Side-chain requirements of an antibody interface with a KilAC domain

The site on this phage antirepressor KilAC domain-containing protein from Veillonella posed a mixed chemical problem. Its helices and loops placed hydrophobic side chains among acids and lysines, so an antibody Fv had to cover nonpolar surface while accommodating charges of both signs. All structures and binding effects described here were computed, and none was measured at the bench.

Target sequence: MAEYEPKVDYVDKILSSTNSMTVTQIAADYGLSAKALNKILHDAHIQRSVNGQWILYSDLMRKGYTKTKTHTYMTTDGRLECKASTRWTQKGRLMIHELLKKLGINAVCEEVA

Starting Fv: VH: QVQLQESGAEVMKPGASVKISCKATGYTSRRNEVEWVKQRPGHGLEWIGEINLRSGNTYYNEKFKGKATFTADTSSNTAYMQLSSLTSEDSAVYYCARLRRGDGYWGQGTTLTVSS VL: DIELTQSPATLSVTPGDSVSLSCRASQSVNLGLHWYQQKSHESPRLLIKYAFLLESGIPSRFSGSGSGTDFTLSINSVETEDFGMYFCQQSGYRSLTFGGGTKLEIK

Structure prediction before any mutation:
């Protein structure tokens, strides 16, 4: 009996789009929480926490792995505030994928039942 | 992890056929493509095509249609390439390799010499 | 098929020099471009995958950059063991293609 199942290669998914993603969006593709993925990246010396924000180590900052997105919002007391968030580029996602692969963590779509 | 072991060097006469084997070990992925690559001095590396060891599906570079034929034995995890109607232009080193998805595993190469 | 054009064809240098090798694709391959080294009588050795990711065990003097159509392999401070052939390979399409190679040789 020949069994053909659609093969999903997560690298093909990364390569099909140049959109940046949050760590939460990326972590979900591996069955991880954002907290778990951030800890993995921290332990691998990719990023560190500074005042509640994850920041790349200096030797990685200019390699195009992340972008900063800034957006404004209204506080409950009526003030406009500005908040920065980190987004991972296509390059950053490829680097994360290779790190997780080395750690034995596969994307959910690539796991064998 | 992945190892690719090719069959030994061959010396053949023009017009003959030859079959080169490639045994894959350490293979645990659902993706099972084996690539075949030709290398001659002055001509660089040429992708001949690929075969999926699980499904038997093949894809050929148009330049090699009619020259190369791929088969596989799934029980032994072995790919085969047959080259037919040999000419001196077929003298080359032939590699099997795994080149997709960031892989870069190569067999040791099989030297084919076609001479009268 | 995607043509990969490597330049220069030959690069003659003295150990300690820093060099850059070029690979240009006829159509965008996004980041699906990989670099190999091949020494005489040896199988190719993967150096850089996906344009910029250094393969395990490869010295940090090797680096890669580029996306789309223009790609560069850089070797900072060439060592005597680095002489040999270098070629690029794309995996952005069904048919895999290779560049013609750059020979790195001692001056």

Residues are numbered sequentially along each chain. Antibody positions carry VH or VL, and unprefixed residues belong to the target. Each mutant was made from and compared with the reference, the best design so far, initially the starting Fv.

The first mutant was VH R30N + VL L53V. The CDR-H1 arginine had grazed E5, K7 and V112, while the CDR-L2 leucine lay against L94, M95 and E98. The pair was predicted to be highly detrimental to binding, and no reliable complex emerged. Shortening the leucine may have uncovered a hydrophobic patch, although the substitutions were not separated.

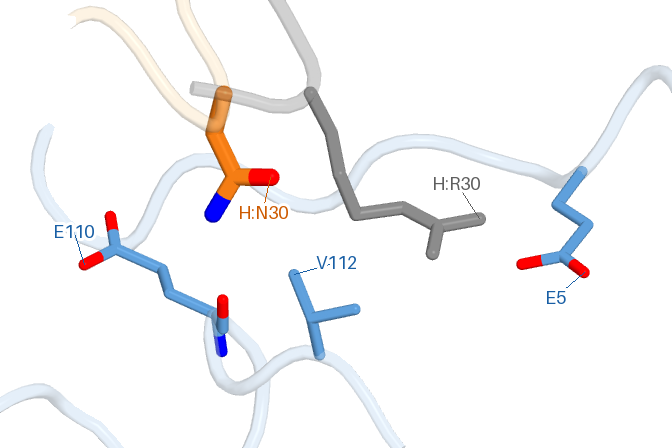
VH R30N overlaid on the reference pose near E5, E110 and V112, with the old side chain gray, the new orange and target residues blue. The close-ups each come from a single predicted structure, whose polar contacts are dashed; the text follows the consensus of the predictions, so the two can differ.

In VH N52D + VL N30S, the CDR-H2 asparagine had no persistent contact, and the CDR-L1 asparagine had hydrogen-bonded to the L15 backbone. Predicted binding went up, and this mutant became the reference. VL S30 kept that bond and added one to Q90, suggesting that a small hydroxyl suited the spot, while VH D52 made no steady contact. Elsewhere, VH R101 lost its salt bridge to D12 but gained a backbone hydrogen bond to K101, which also paired with VH D103.

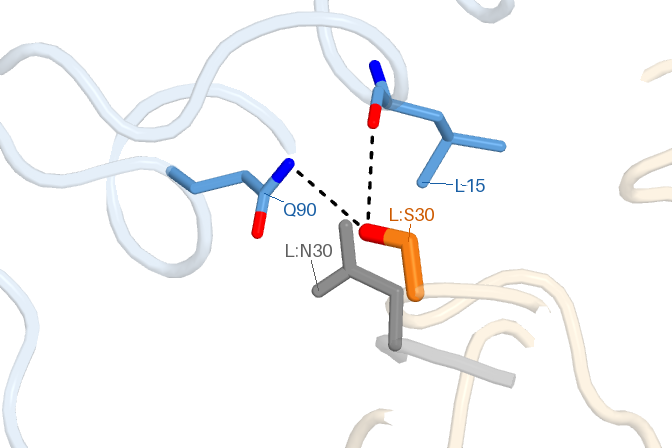
VL N30S beside L15 and Q90.

VH S29Y + VL G92F replaced small residues in CDR-H1 and CDR-L3 that had no regular partners. The predicted result was better binding, and both were carried forward. The tyrosine rested on E110, which VH R30 ceased to pack against, and the phenylalanine joined VL Y50 on L15. The added burial presumably outweighed a new approach between the like charges of VH E33 and D9.

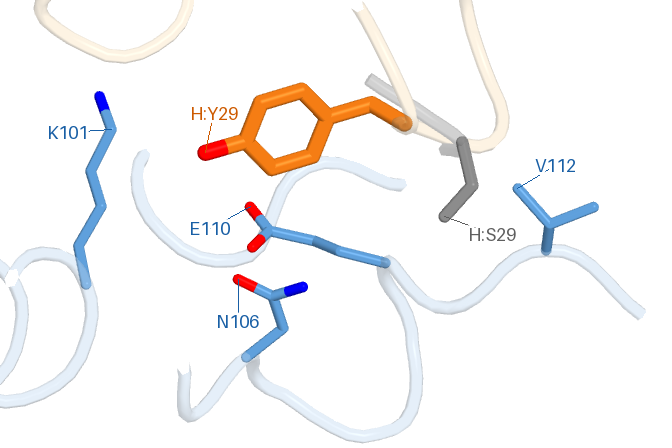
VH S29Y near K101, N106, E110 and V112, with the earlier binder overlaid on the new pose.

VH Y29F + VL S30Y altered the tyrosine on E110 and the serine bonded to L15 and Q90. Binding was presumably reduced in the modelled complex. The pose shifted, VH F29 only brushed N106 and E110, and VL Y30 scarcely reached L15. Losing the serine's hydrogen bonds was a plausible cause.

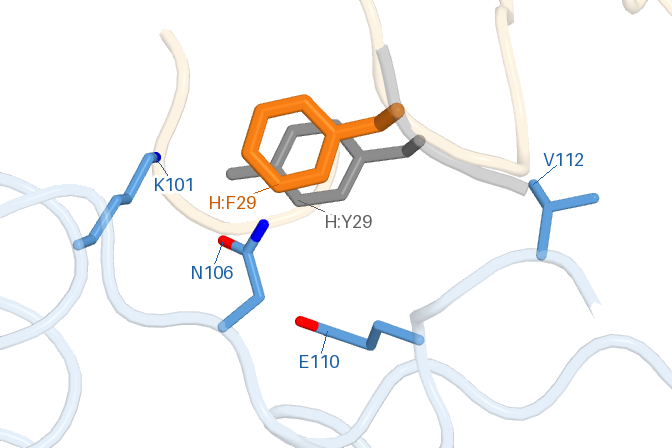
VH Y29F near K101, N106, E110 and V112.

VL F52T + VL L53V shortened neighbouring CDR-L2 residues that had covered Y65, K91, L94, M95 and E98. These substitutions were predicted to be severely detrimental, leaving no dependable pose. Short, β-branched side chains probably could not span the surface around L94.

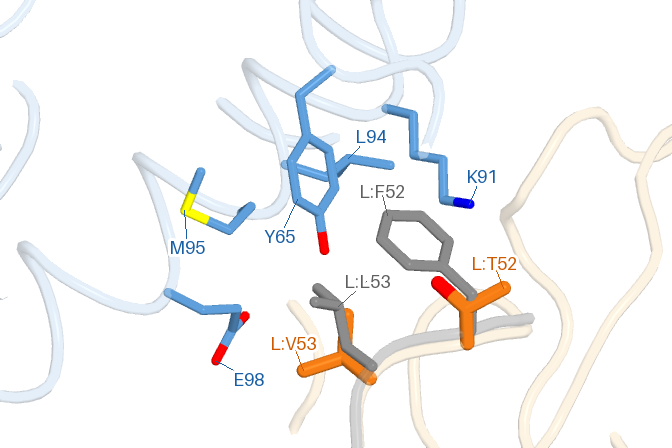
VL F52T + VL L53V against Y65, K91, L94, M95 and E98.

VH Y29M + VL S56G changed the residue on E110 and a CDR-L2 serine that had skimmed K102. Computed binding stayed roughly flat, and the reference was retained. Methionine still lay on E110, glycine made no lasting contact, and VH E33 no longer sat near D9. An aromatic ring thus appeared dispensable at VH 29.

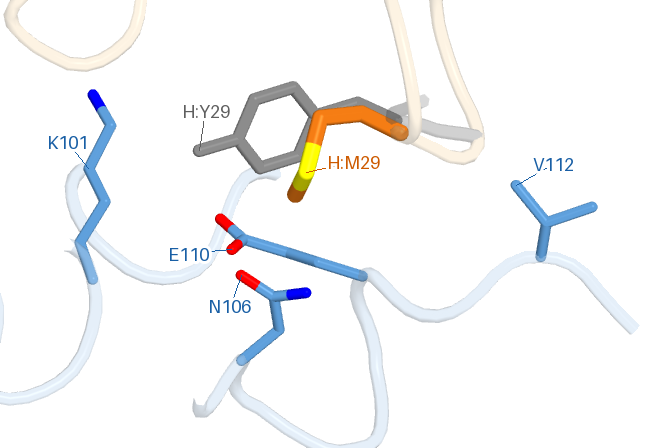
VH Y29M near K101, N106, E110 and V112.

VH D103E + VL G32T + VL F52G + VL L53A changed the CDR-H3 partner of K101, a glycine at the edge of L15, and the pair covering L94. The prediction was much worse binding, with no credible complex. Stripping the CDR-L2 side chains offered the simplest explanation, though the other substitutions could have contributed.

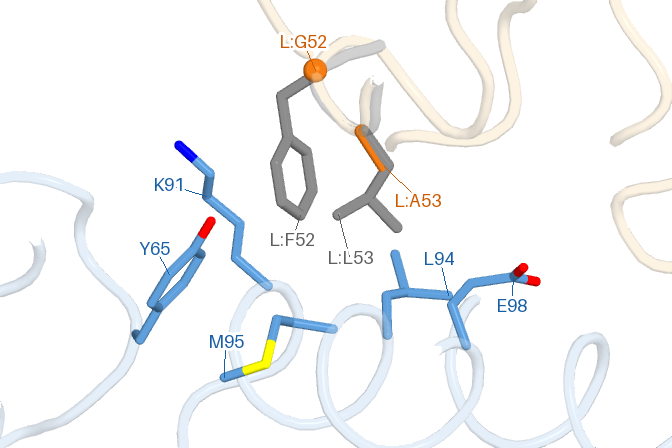
VL F52G + VL L53A overlaid on the reference pose beside Y65, K91, L94, M95 and E98.

The next mutant was VH Y29R + VH R31L + VL Y50R + VL F92L. In that order, the old residues had contacted E110; V8 and, by a salt bridge, D9; V11, L15 and L94; and L15. Modelled binding was sharply reduced, and no pose could be trusted. Removing an ion pair and placing a charge against hydrophobic residues were both potential costs.

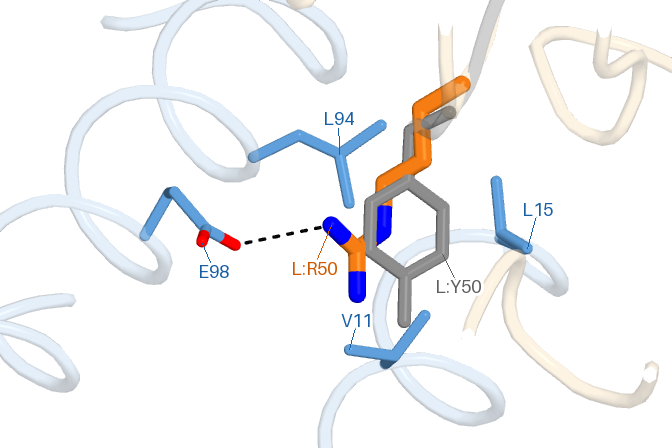
VL Y50R among V11, L15, L94 and E98.

VH R101P + VL L31I replaced the CDR-H3 arginine that engaged D9 and K101 and the CDR-L1 leucine resting on Q90, K91 and L94. The combination was predicted to be very damaging, and its placement was uncertain. Proline lacks both the charge and the backbone NH of arginine, while isoleucine's branching may have fitted poorly.

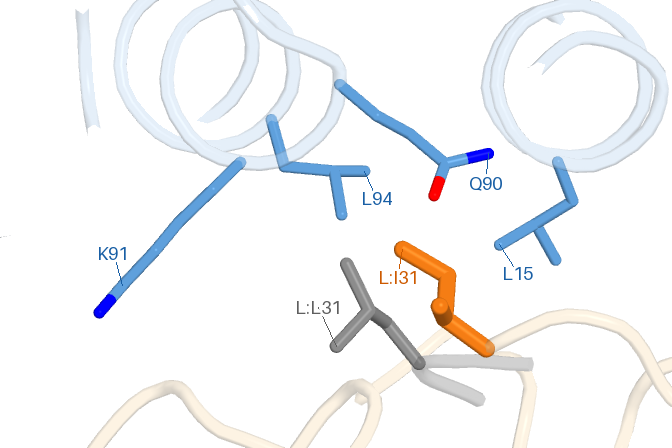
VL L31I beside L15, Q90, K91 and L94.

VH Y29L + VH N32D + VH N57D + VL L31M changed the tyrosine on E110, two asparagines without steady partners, and the leucine on Q90, K91 and L94. Binding was expected to rise, and this mutant became the reference. VH L29 reached N106 as well as E110, and VH R30 again packed against E110. VL M31 retained K91 and L94, VL S30 lost its bond to Q90, and neither aspartate engaged the target. A better seating of CDR-H1 may have helped, but no substitution could be credited alone.

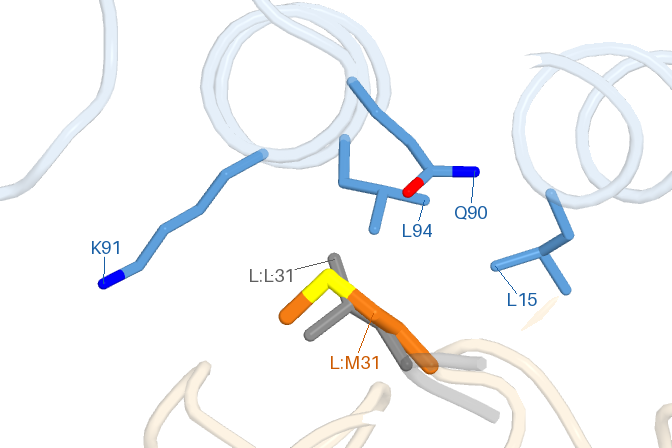
VL L31M beside L15, Q90, K91 and L94.

In VH R31K + VL S30M, the arginine had lain on V8 and paired with D9, and the serine had touched L15 and bonded to its backbone. The predicted outcome was weaker binding. Lysine preserved the salt bridge but not the V8 contact, and methionine merely grazed L15, T18 and Q90. As with tyrosine at VL 30, bulk seemed a poor replacement for the hydrogen bond.

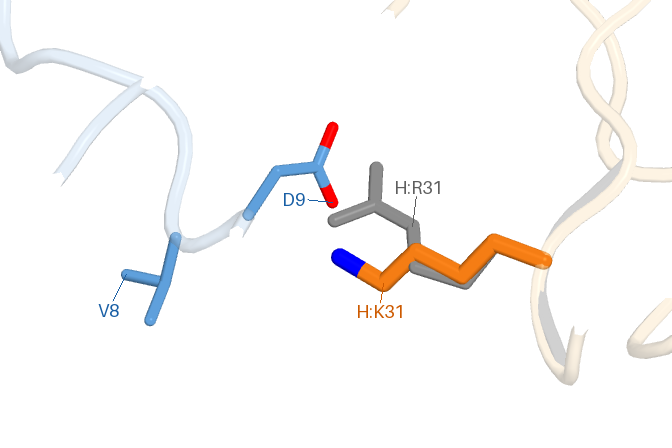
VH R31K beside V8 and D9.

VL S91N + VL R94D altered a CDR-L3 serine marginally touching D12 and an arginine salt-bridged to E5. Predicted binding was reduced. Neither new residue held a contact, and VH R31 left V8. Aspartate was probably repelled by the glutamate that arginine had attracted.

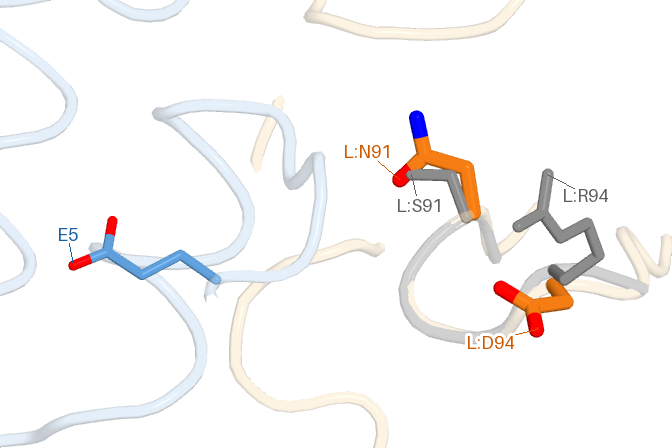
VL S91N + VL R94D near E5.

VH L29S + VL M31L restored the starting residues at positions that contacted N106 and E110, and K91 and L94, respectively. The reversion was predicted to be detrimental. VL L31 kept its partners and regained Q90, but serine lost contact, and the backbone hydrogen bond between VH R30 and E110 disappeared. This suggested that a larger side chain at VH 29 helped seat the loop.

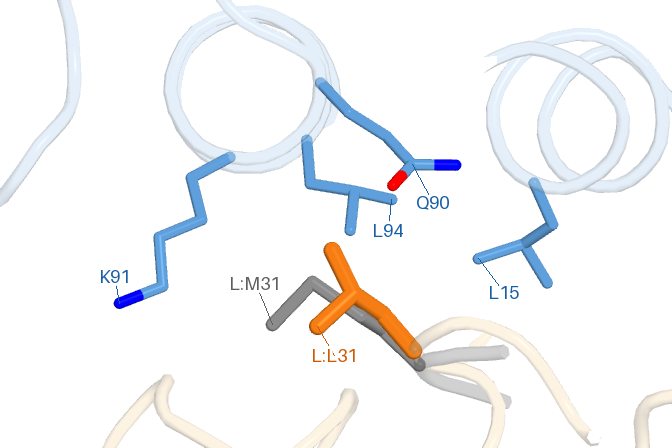
VL M31L beside L15, Q90, K91 and L94.

VL M31Y + VL R94K exchanged the methionine on K91 and L94 and the arginine paired with E5. Computed binding stayed about level, so the reference stood. Tyrosine covered Q90, K91 and L94, and VL S30 recovered its bond to Q90, whereas lysine hardly reached E5. These gains and losses may have cancelled.

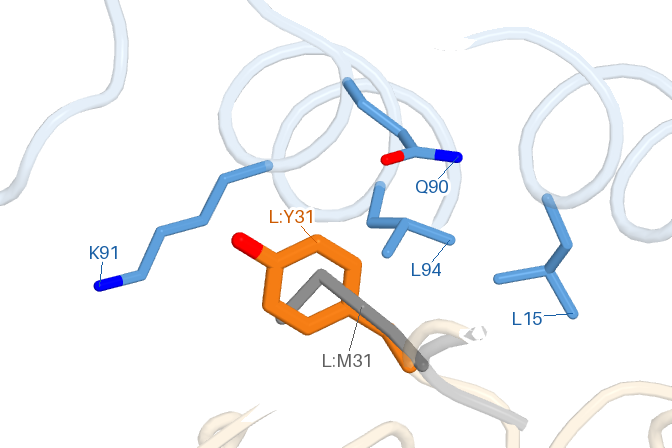
VL M31Y beside L15, Q90, K91 and L94.

VH L29I + VH R31M + VL L53N + VL F92W replaced residues contacting, respectively, N106 and E110; V8 and D9; L94, M95 and E98; and K7 and L15. Far worse binding was expected, and no convincing pose was found. Losing the arginine's charge or placing an amide on the hydrophobic patch could each have been responsible.

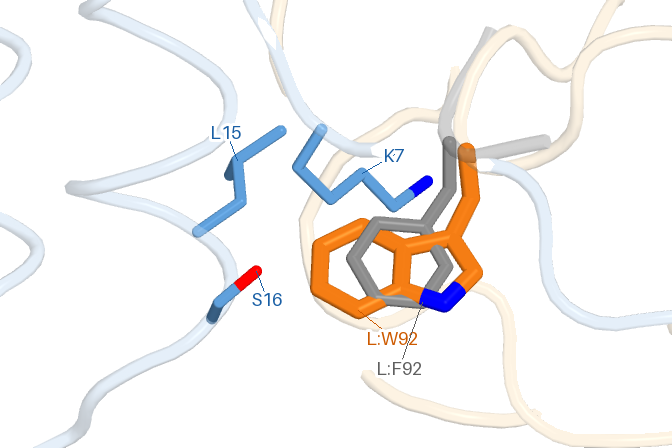
VL F92W overlaid on the reference pose near K7, L15 and S16.

The best design was therefore the tenth mutant, carrying VH S29L + VH N32D + VH N52D + VH N57D + VL N30S + VL L31M + VL G92F. Its interface was modelled with confidence, and it was predicted to bind far better than the starting Fv.

Final Fv: VH: QVQLQESGAEVMKPGASVKISCKATGYTLRRDEVEWVKQRPGHGLEWIGEIDLRSGDTYYNEKFKGKATFTADTSSNTAYMQLSSLTSEDSAVYYCARLRRGDGYWGQGTTLTVSS VL: DIELTQSPATLSVTPGDSVSLSCRASQSVSMGLHWYQQKSHESPRLLIKYAFLLESGIPSRFSGSGSGTDFTLSINSVETEDFGMYFCQQSFYRSLTFGGGTKLEIK

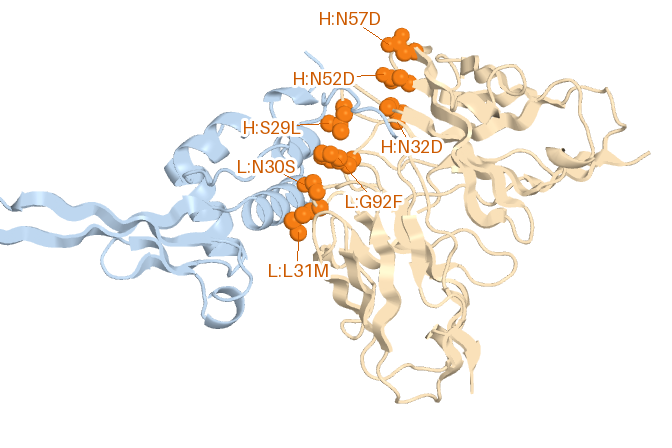
The final complex, with the target pale blue, the binder pale orange and side chains differing from the start as orange spheres.

Overall, the predictions favored large, uncharged side chains over the target surface around L15 and L94: VL Y50, VL F52, VL L53 and VL F92, with methionine or perhaps tyrosine at VL 31. They favored a small hydrogen-bonding residue at VL 30 and leucine at VH 29, beside the VH R30 backbone bond to E110. Complementary charges surrounded this core, with VH R31 and VH R101 on D9, VL R94 on E5, VL K49 on E98 and VH D103 on K101. Although these inferences rested on combined substitutions, the predictions argued against shrinking VL F52 or VL L53, adding bulk at VL 30, returning VH 29 to serine, and removing or reversing the positive charges facing D9 and E5.